The target was a CRM domain-containing protein from Pseudomonadota: MKLTGTQIRHLRGLAHHKRTVVTVGLSGLTEGVINELDSVLTAHELVKIKLPAGSRLEKQTMLHQLCASTTATSIQLIGRIGIIYRPGEPPLIPLPGITRSS

The starting binder was this nanobody, numbered sequentially rather than by an antibody scheme: EVQLVESGGGLVQPGRSLTLSCAASGFTFSTAFMGWYRQAPGKQRELVALIELDERLYADSVKGRFTISRDNAKNSIYLQMNSLRPEDTALYYCAKLPLYDLRTGKLGSTYWGQGTQVTVSS

Co-folded model of the target and the binder:
């Protein structure tokens, strides 16, 4: 999915007040974590997750793997907090601008 | 079976450039999550660069100097290394990282190539 800069900024604003809903433990990327993330993305579309401690690249890598595994989009990574977005059909969260059809 | 074969390593002077190649087989290449790791003697293997579809990630230490790319026609990924420094000296590994498949409920393993040596020395 491709989001405009305006849409990304909008989602970051919406996420600011959200609570962390998934914590990724020391075991890292597991089937259980992915299934939990898939479930909360279906319910909320925009979620905060907490990543294990590590270098920025390690956290970016895990966030990318989680997003690729759930067909979601990474919105932001600050410290250990990742913000992930996956719209439903129909989406629950309206986005600014006109959605282009392909 | 998954096979990853690196090439292109060598001895180069600081400030010079080198291109590494990794030929892949045994899996669907175009959607795979792949990249380059490196390991200097006595150190842990560290991530250098990753590629999946159009997304690319880099270690801070190489950002701006290294570029990862993919050629689906040749089932290969590449690492263009510019402005090489002695601290880039390492054994460089091609890797295929696991992605979870929600349809099958399976998370694969990381697969590694044999490595290609890069030595940056005057």

All structures and effects on binding described here were computed predictions, not laboratory measurements.

The first candidate carried Y100F in CDR3, where Y100 lay against the target's E31 and I34 and hydrogen-bonded to N35 and, through its backbone, S69. The mutation appeared to have no effect on predicted binding, so the starting design remained the reference, the best design so far. F100 kept everything but the N35 bond, suggesting that the hydroxyl added little.

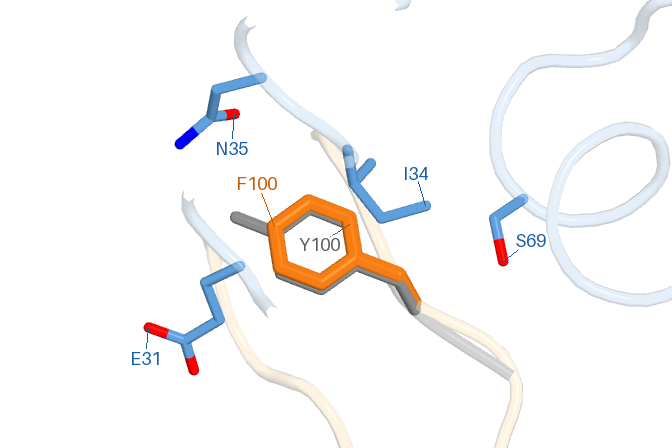
Y100F is shown with the old side chain in gray, the new one in orange, and target residues E31, I34, N35 and S69 in blue. Here and below, any dashes link polar atoms that lie close in one sampled model; the discussion ignores those that don't recur across predictions.

Y58F altered a CDR2 residue that only grazed the target's L57. The predicted outcome against the reference was a wash, and Y58 stayed. F58 made the same glancing contact, so this hydroxyl also seemed dispensable.

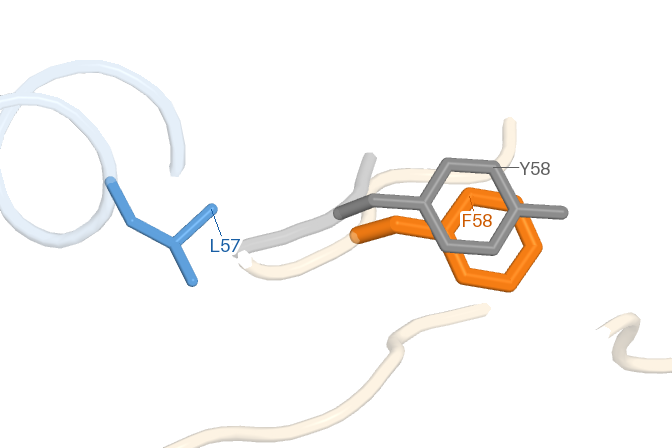
Y58F is shown beside the target's L57.

L99Q replaced a CDR3 leucine resting on the target's A68. The variant was predicted to bind more weakly than the reference and was dropped. It could not be placed reliably on the target; a polar amide was probably a poor partner for alanine's methyl group.

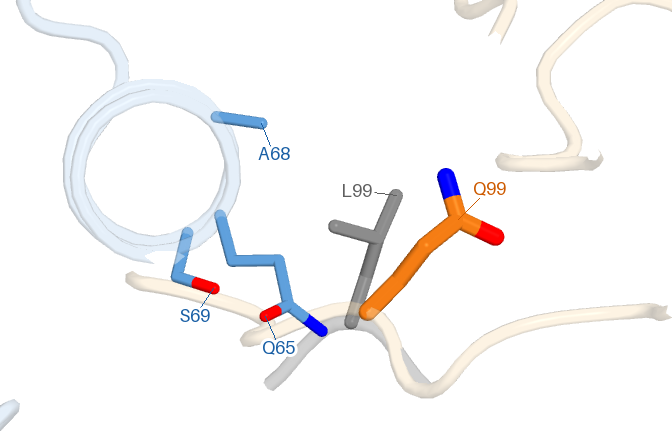
L99Q is overlaid on the reference pose, with target residues Q65, A68 and S69.

L107R introduced a charge where CDR3 leaned on the target's L29. Predicted binding was impaired, and L107 was retained. No dependable binding geometry emerged, but arginine plausibly suited this nonpolar contact less well than leucine.

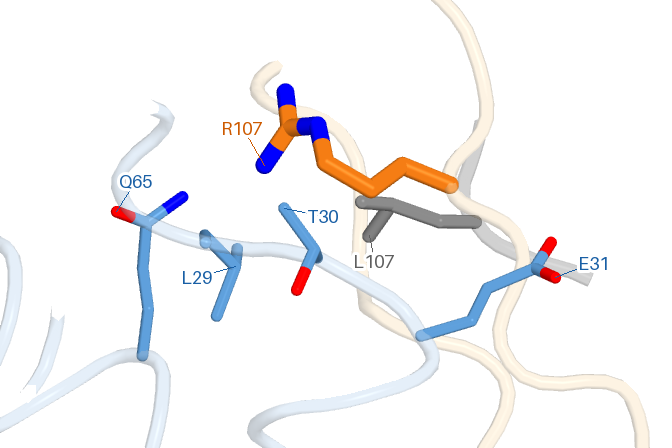
L107R is overlaid on the reference pose, near target residues L29, T30, E31 and Q65.

F33S removed a CDR1 ring that lay across T61, H64 and Q65 on a target helix. The computed verdict was unfavorable, and the candidate was discarded. Its placement was uncertain, perhaps because serine was too small and polar to cover that surface.

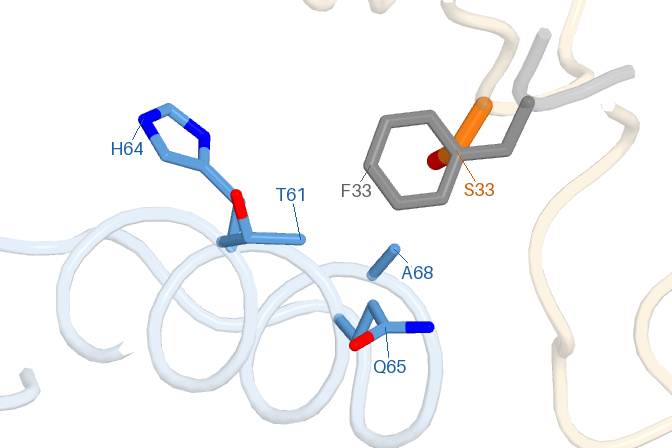
F33S is shown with the target's T61, H64, Q65 and A68.

F33T exchanged the same helix-covering ring for a small, branched side chain. It appeared to impair predicted binding, so F33 stayed. The complex was again poorly defined, suggesting that threonine's extra methyl group could not stand in for a broad aromatic face.

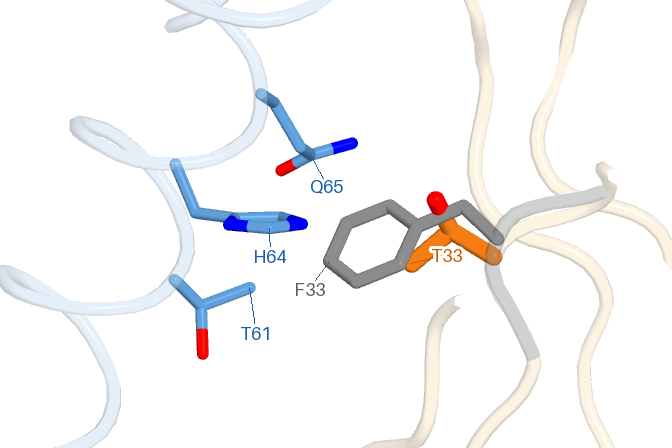
F33T is shown with the target's T61, H64 and Q65.

E55P changed a CDR2 glutamate that sat against the target's H64. The modelled outcome was about even with the reference, which stood. P55 still touched H64, while the binder's E52 lost its hydrogen bond and packing there and F33 lost contact with the target's T61. Those contacts may have been worth little, or proline's rigidity may have offset their loss.

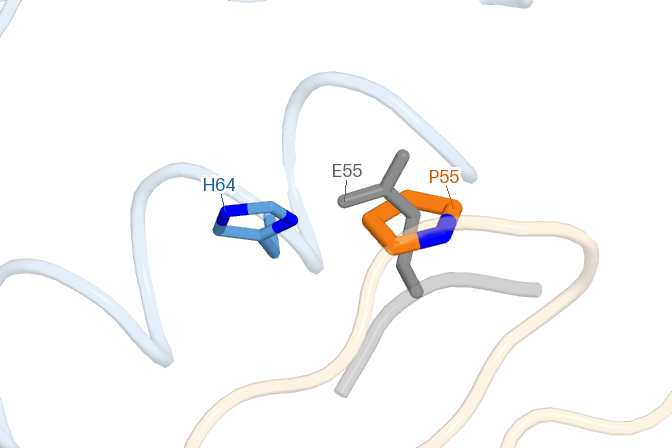
E55P is shown beside the target's H64.

L57Y enlarged the binder's own L57, a CDR2 residue touching the target's Q60. This variant was expected to bind more weakly than the reference and was set aside. It found no convincing orientation, possibly because the ring was too bulky for the space leucine had occupied.

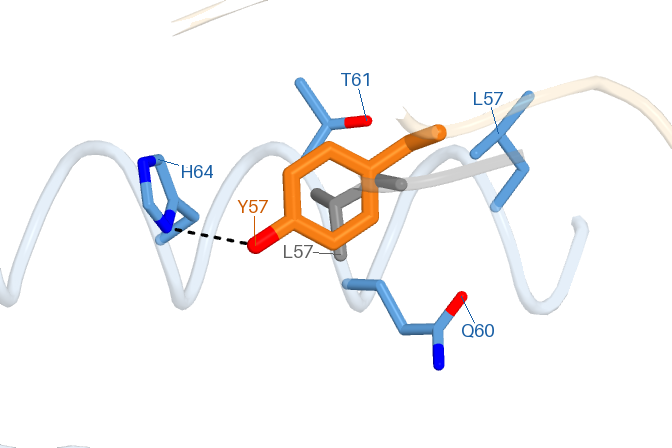
The binder's L57Y is shown with the target's L57, Q60, T61 and H64.

L102K replaced a CDR3 leucine lying against the target's acidic D38. Predicted binding was improved, and this candidate became the reference. K102 only brushed the target's S69 and T71 and formed no salt bridge with D38, so its contacts did not explain the gain. Lysine may simply have been more comfortable in these polar surroundings.

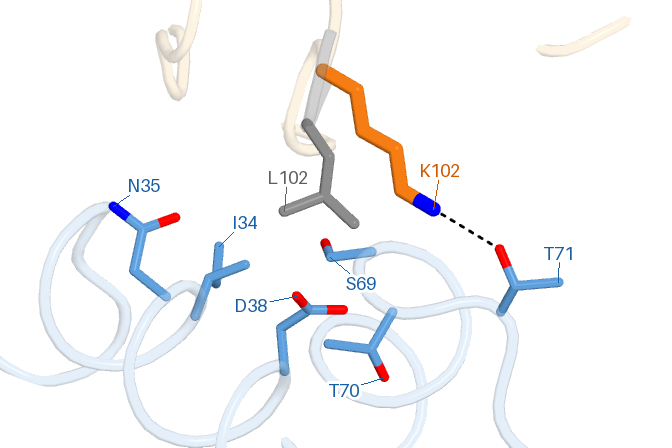
L102K is shown among target residues including D38, S69 and T71.

On this new background, F33Y added a hydroxyl to the ring spanning the target's T61, H64 and Q65. The predicted verdict was unfavorable, and phenylalanine was kept. Y33 held no consistent contact with the target. Together with the serine and threonine results, this suggested a site suited to a nonpolar ring, with little tolerance for a polar tip.

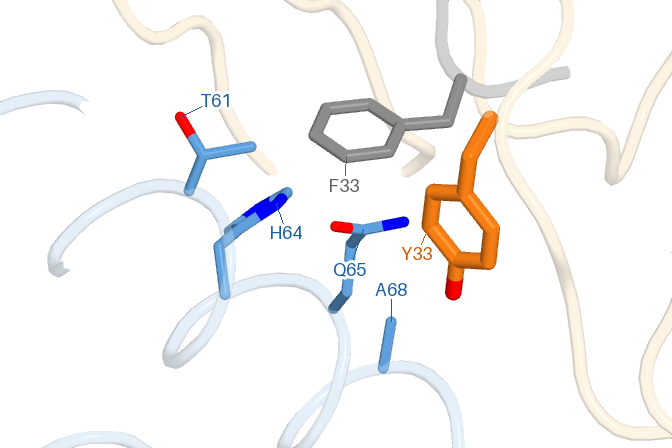
F33Y is shown with the target's T61, H64, Q65 and A68.

L107W changed a leucine that, in the current reference, nestled against the target's L29, T30 and E31 and made a backbone hydrogen bond to E31. It appeared to impair predicted binding severely and was rejected. No reliable complex was obtained; the large indole probably did not fit.

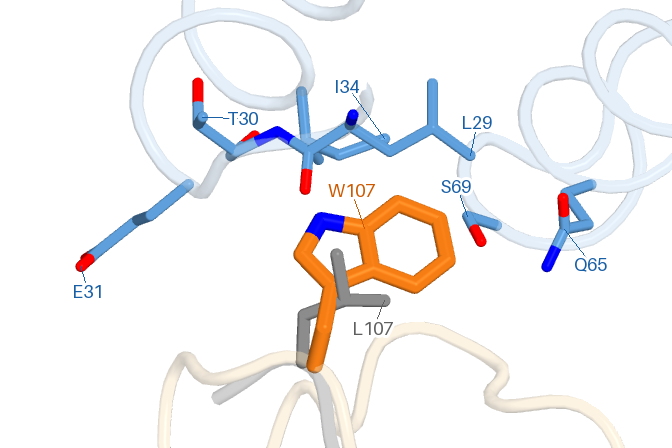
L107W is shown with target residues including L29, T30, E31 and I34.

Y100T shortened a residue that now touched the target's E31, I34 and S69, with hydrogen bonds to N35 and, by its backbone, S69. The computed outcome was a loss, leaving the reference unchanged. T100 kept the S69 contacts and added a hydrogen bond there, and the binder's L99 regained contact with the target's A68. These apparently could not make up for no longer reaching the helix bearing I34 and N35.

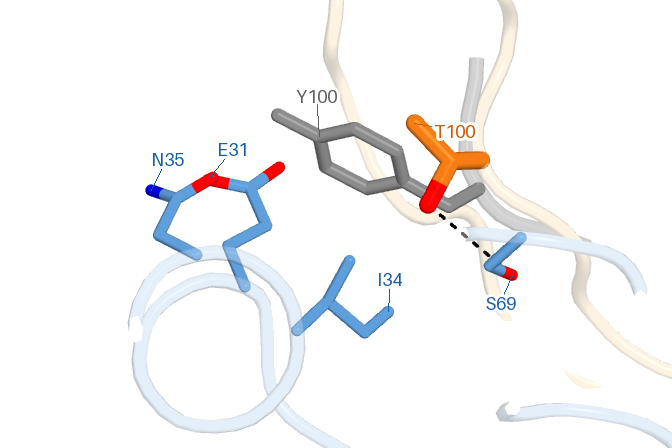
Y100T is shown with the target's E31, I34, N35 and S69.

Y100G removed altogether the side chain that reached that target helix. The variant was predicted to bind more weakly than the reference and was not kept. G100 retained only the backbone bond to the target's S69, and the binder's K102 came near the target's like-charged R86. Lost packing, a looser loop and repulsion could each have contributed.

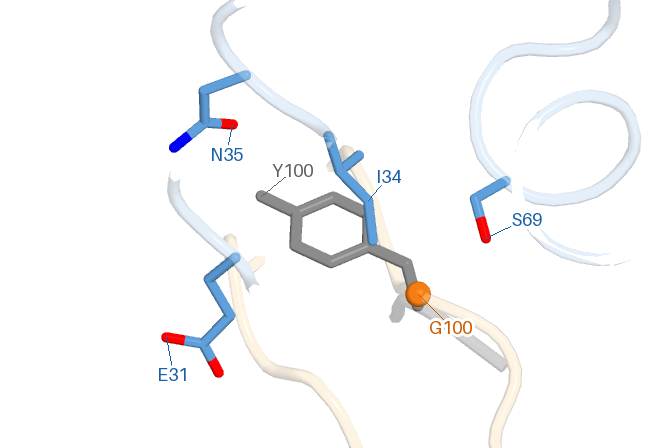
Y100G is shown with the target's E31, I34, N35 and S69.

P98L replaced a CDR3 proline whose backbone hydrogen-bonded to the target's Q65. Modelled binding was greatly impaired, so P98 stayed. The candidate had no well-defined position on the target. Leucine can offer the same backbone carbonyl, so proline's value probably lay in shaping the loop.

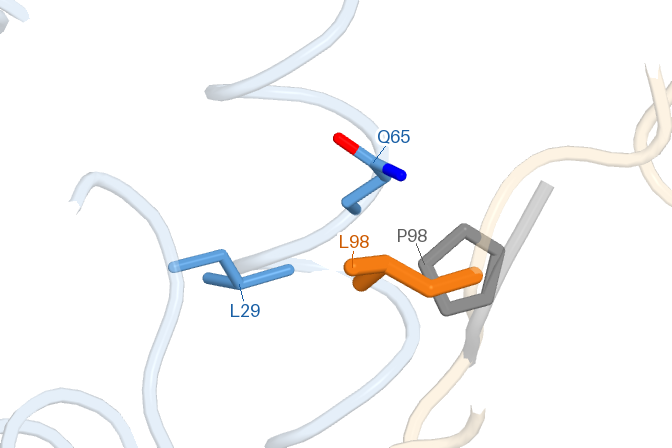
P98L is shown with the target's L29 and Q65.

Y100R put a long, positively charged side chain where tyrosine had contacted the target's E31, I34, N35 and S69. The predicted verdict was favorable, and Y100R joined L102K in the reference. R100 gave up E31 but kept the other contacts, adding a salt bridge with the target's D38 and a hydrogen bond to the backbone of S69. The binder's L99 also settled back onto the target's A68. Arginine likely preserved tyrosine's reach while supplying a complementary charge.

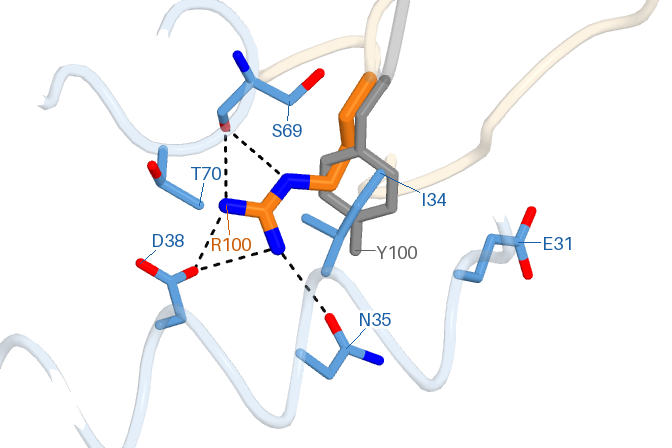
Y100R is shown with target residues including I34, N35, D38 and S69.

L107H altered the leucine now tucked against the target's L29, T30, E31 and I34, its backbone still bonded to E31. It appeared to weaken predicted binding sharply and was discarded. As with arginine and tryptophan, no trustworthy arrangement emerged, suggesting that this patch needed leucine's shape as well as its nonpolar character.

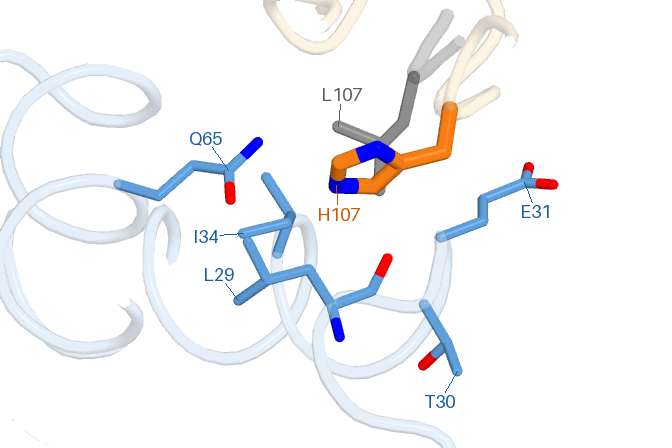
L107H is shown with the target's L29, T30, E31, I34 and Q65.

R100F placed an aromatic ring where arginine bonded to the target's N35, D38 and S69. Against the reference, the predicted outcome was a loss, and R100 remained. F100 touched the target's E31, I34 and S69, but of the polar links only its backbone bond to S69 survived. Since losing the N35 bond had cost little in Y100F, arginine's advantage probably came from the salt bridge or its extra bond to S69.

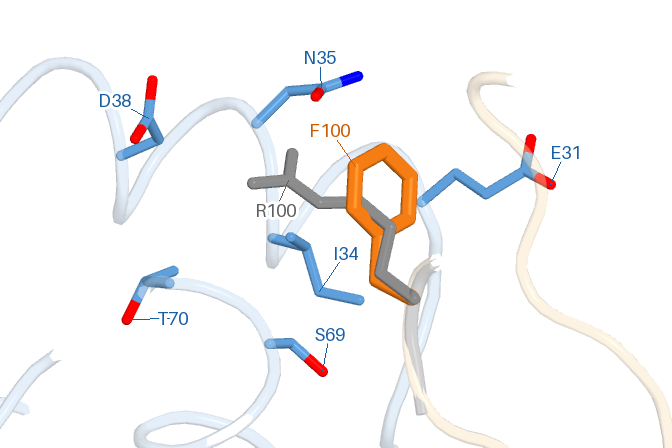
R100F is shown with target residues including E31, I34, D38 and S69.

P98V substituted a compact, branched residue for the proline bonded to the target's Q65. The variant was predicted to bind far more weakly than the reference and was dropped. Its placement was unresolved. Because valine is close to proline in size, lost backbone constraint seemed a better explanation than bulk for both mutations here.

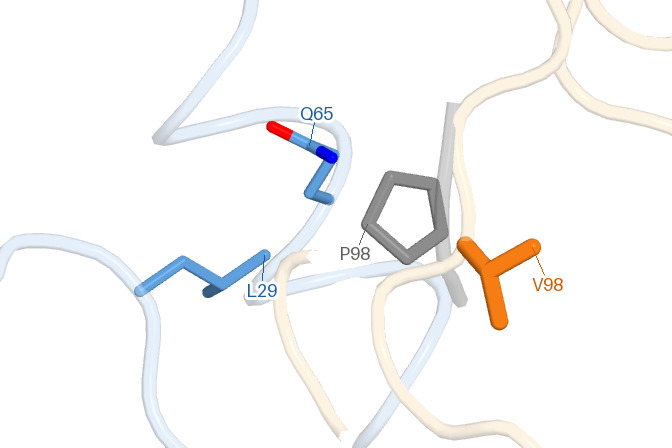
P98V is overlaid on the reference pose, with the target's L29 and Q65.

E52P replaced a CDR2 glutamate that both touched and hydrogen-bonded to the target's H64. Computed binding was improved, and the mutation was carried forward. P52 still lay against H64, while the binder's E55 took over the hydrogen bond. The binder's F33 traded contact with the target's T61 for A68, and its L97 met the target's Q65. Proline may have stiffened CDR2 and helped the neighboring residues settle along the helix.

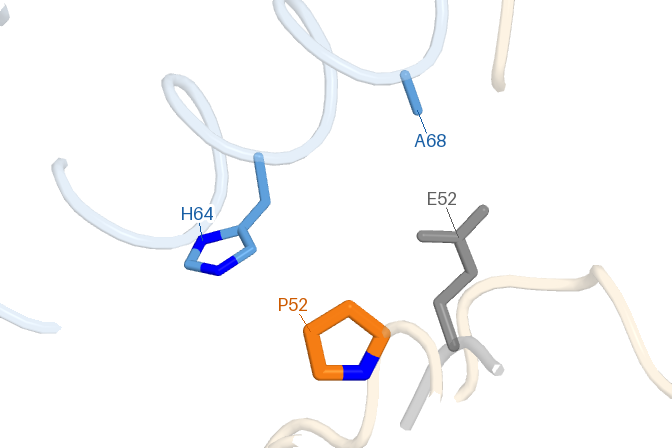
E52P is shown with the target's H64 and A68.

The best design overall combined E52P, Y100R and L102K, and was predicted to bind far better than the start, with a confidently modelled interface: EVQLVESGGGLVQPGRSLTLSCAASGFTFSTAFMGWYRQAPGKQRELVALIPLDERLYADSVKGRFTISRDNAKNSIYLQMNSLRPEDTALYYCAKLPLRDKRTGKLGSTYWGQGTQVTVSS

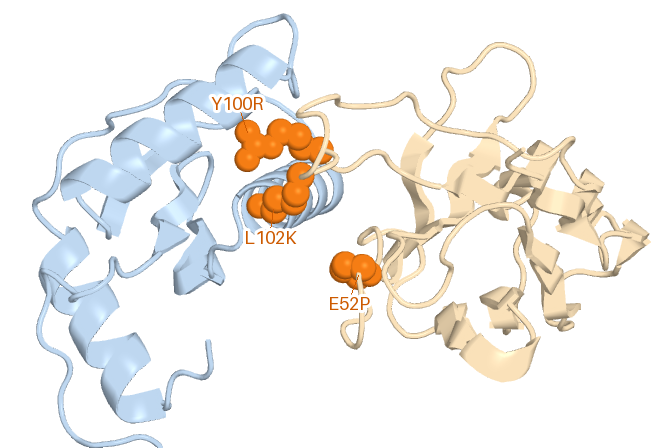
The final complex is shown with the target in pale blue, the binder in pale orange and the mutated side chains as orange spheres.

For this target, the predictions favored a mostly nonpolar binder surface along the helix running from the target's L57 to S69. The binder's F33, L57 and L99 each lost ground when replaced, while its L47, L50 and L97 also lined the helix but were never varied. Proline was preferred at binder position 98, whose backbone bonded to the target's Q65, and at position 52, beside the target's H64.

Elsewhere in CDR3, the predictions favored leucine at 107 against the target's L29, T30, E31 and I34, and a long, positive side chain at 100 to reach the target's N35, D38 and S69. Lysine was preferred to leucine at binder position 102, where it ended up hydrogen-bonded to the target's T71. The changes to avoid in the binder were small or hydroxyl-bearing residues at 33, tyrosine at 57, loss of proline at 98, a polar amide at 99, short side chains at 100, and charged or aromatic replacements at 107.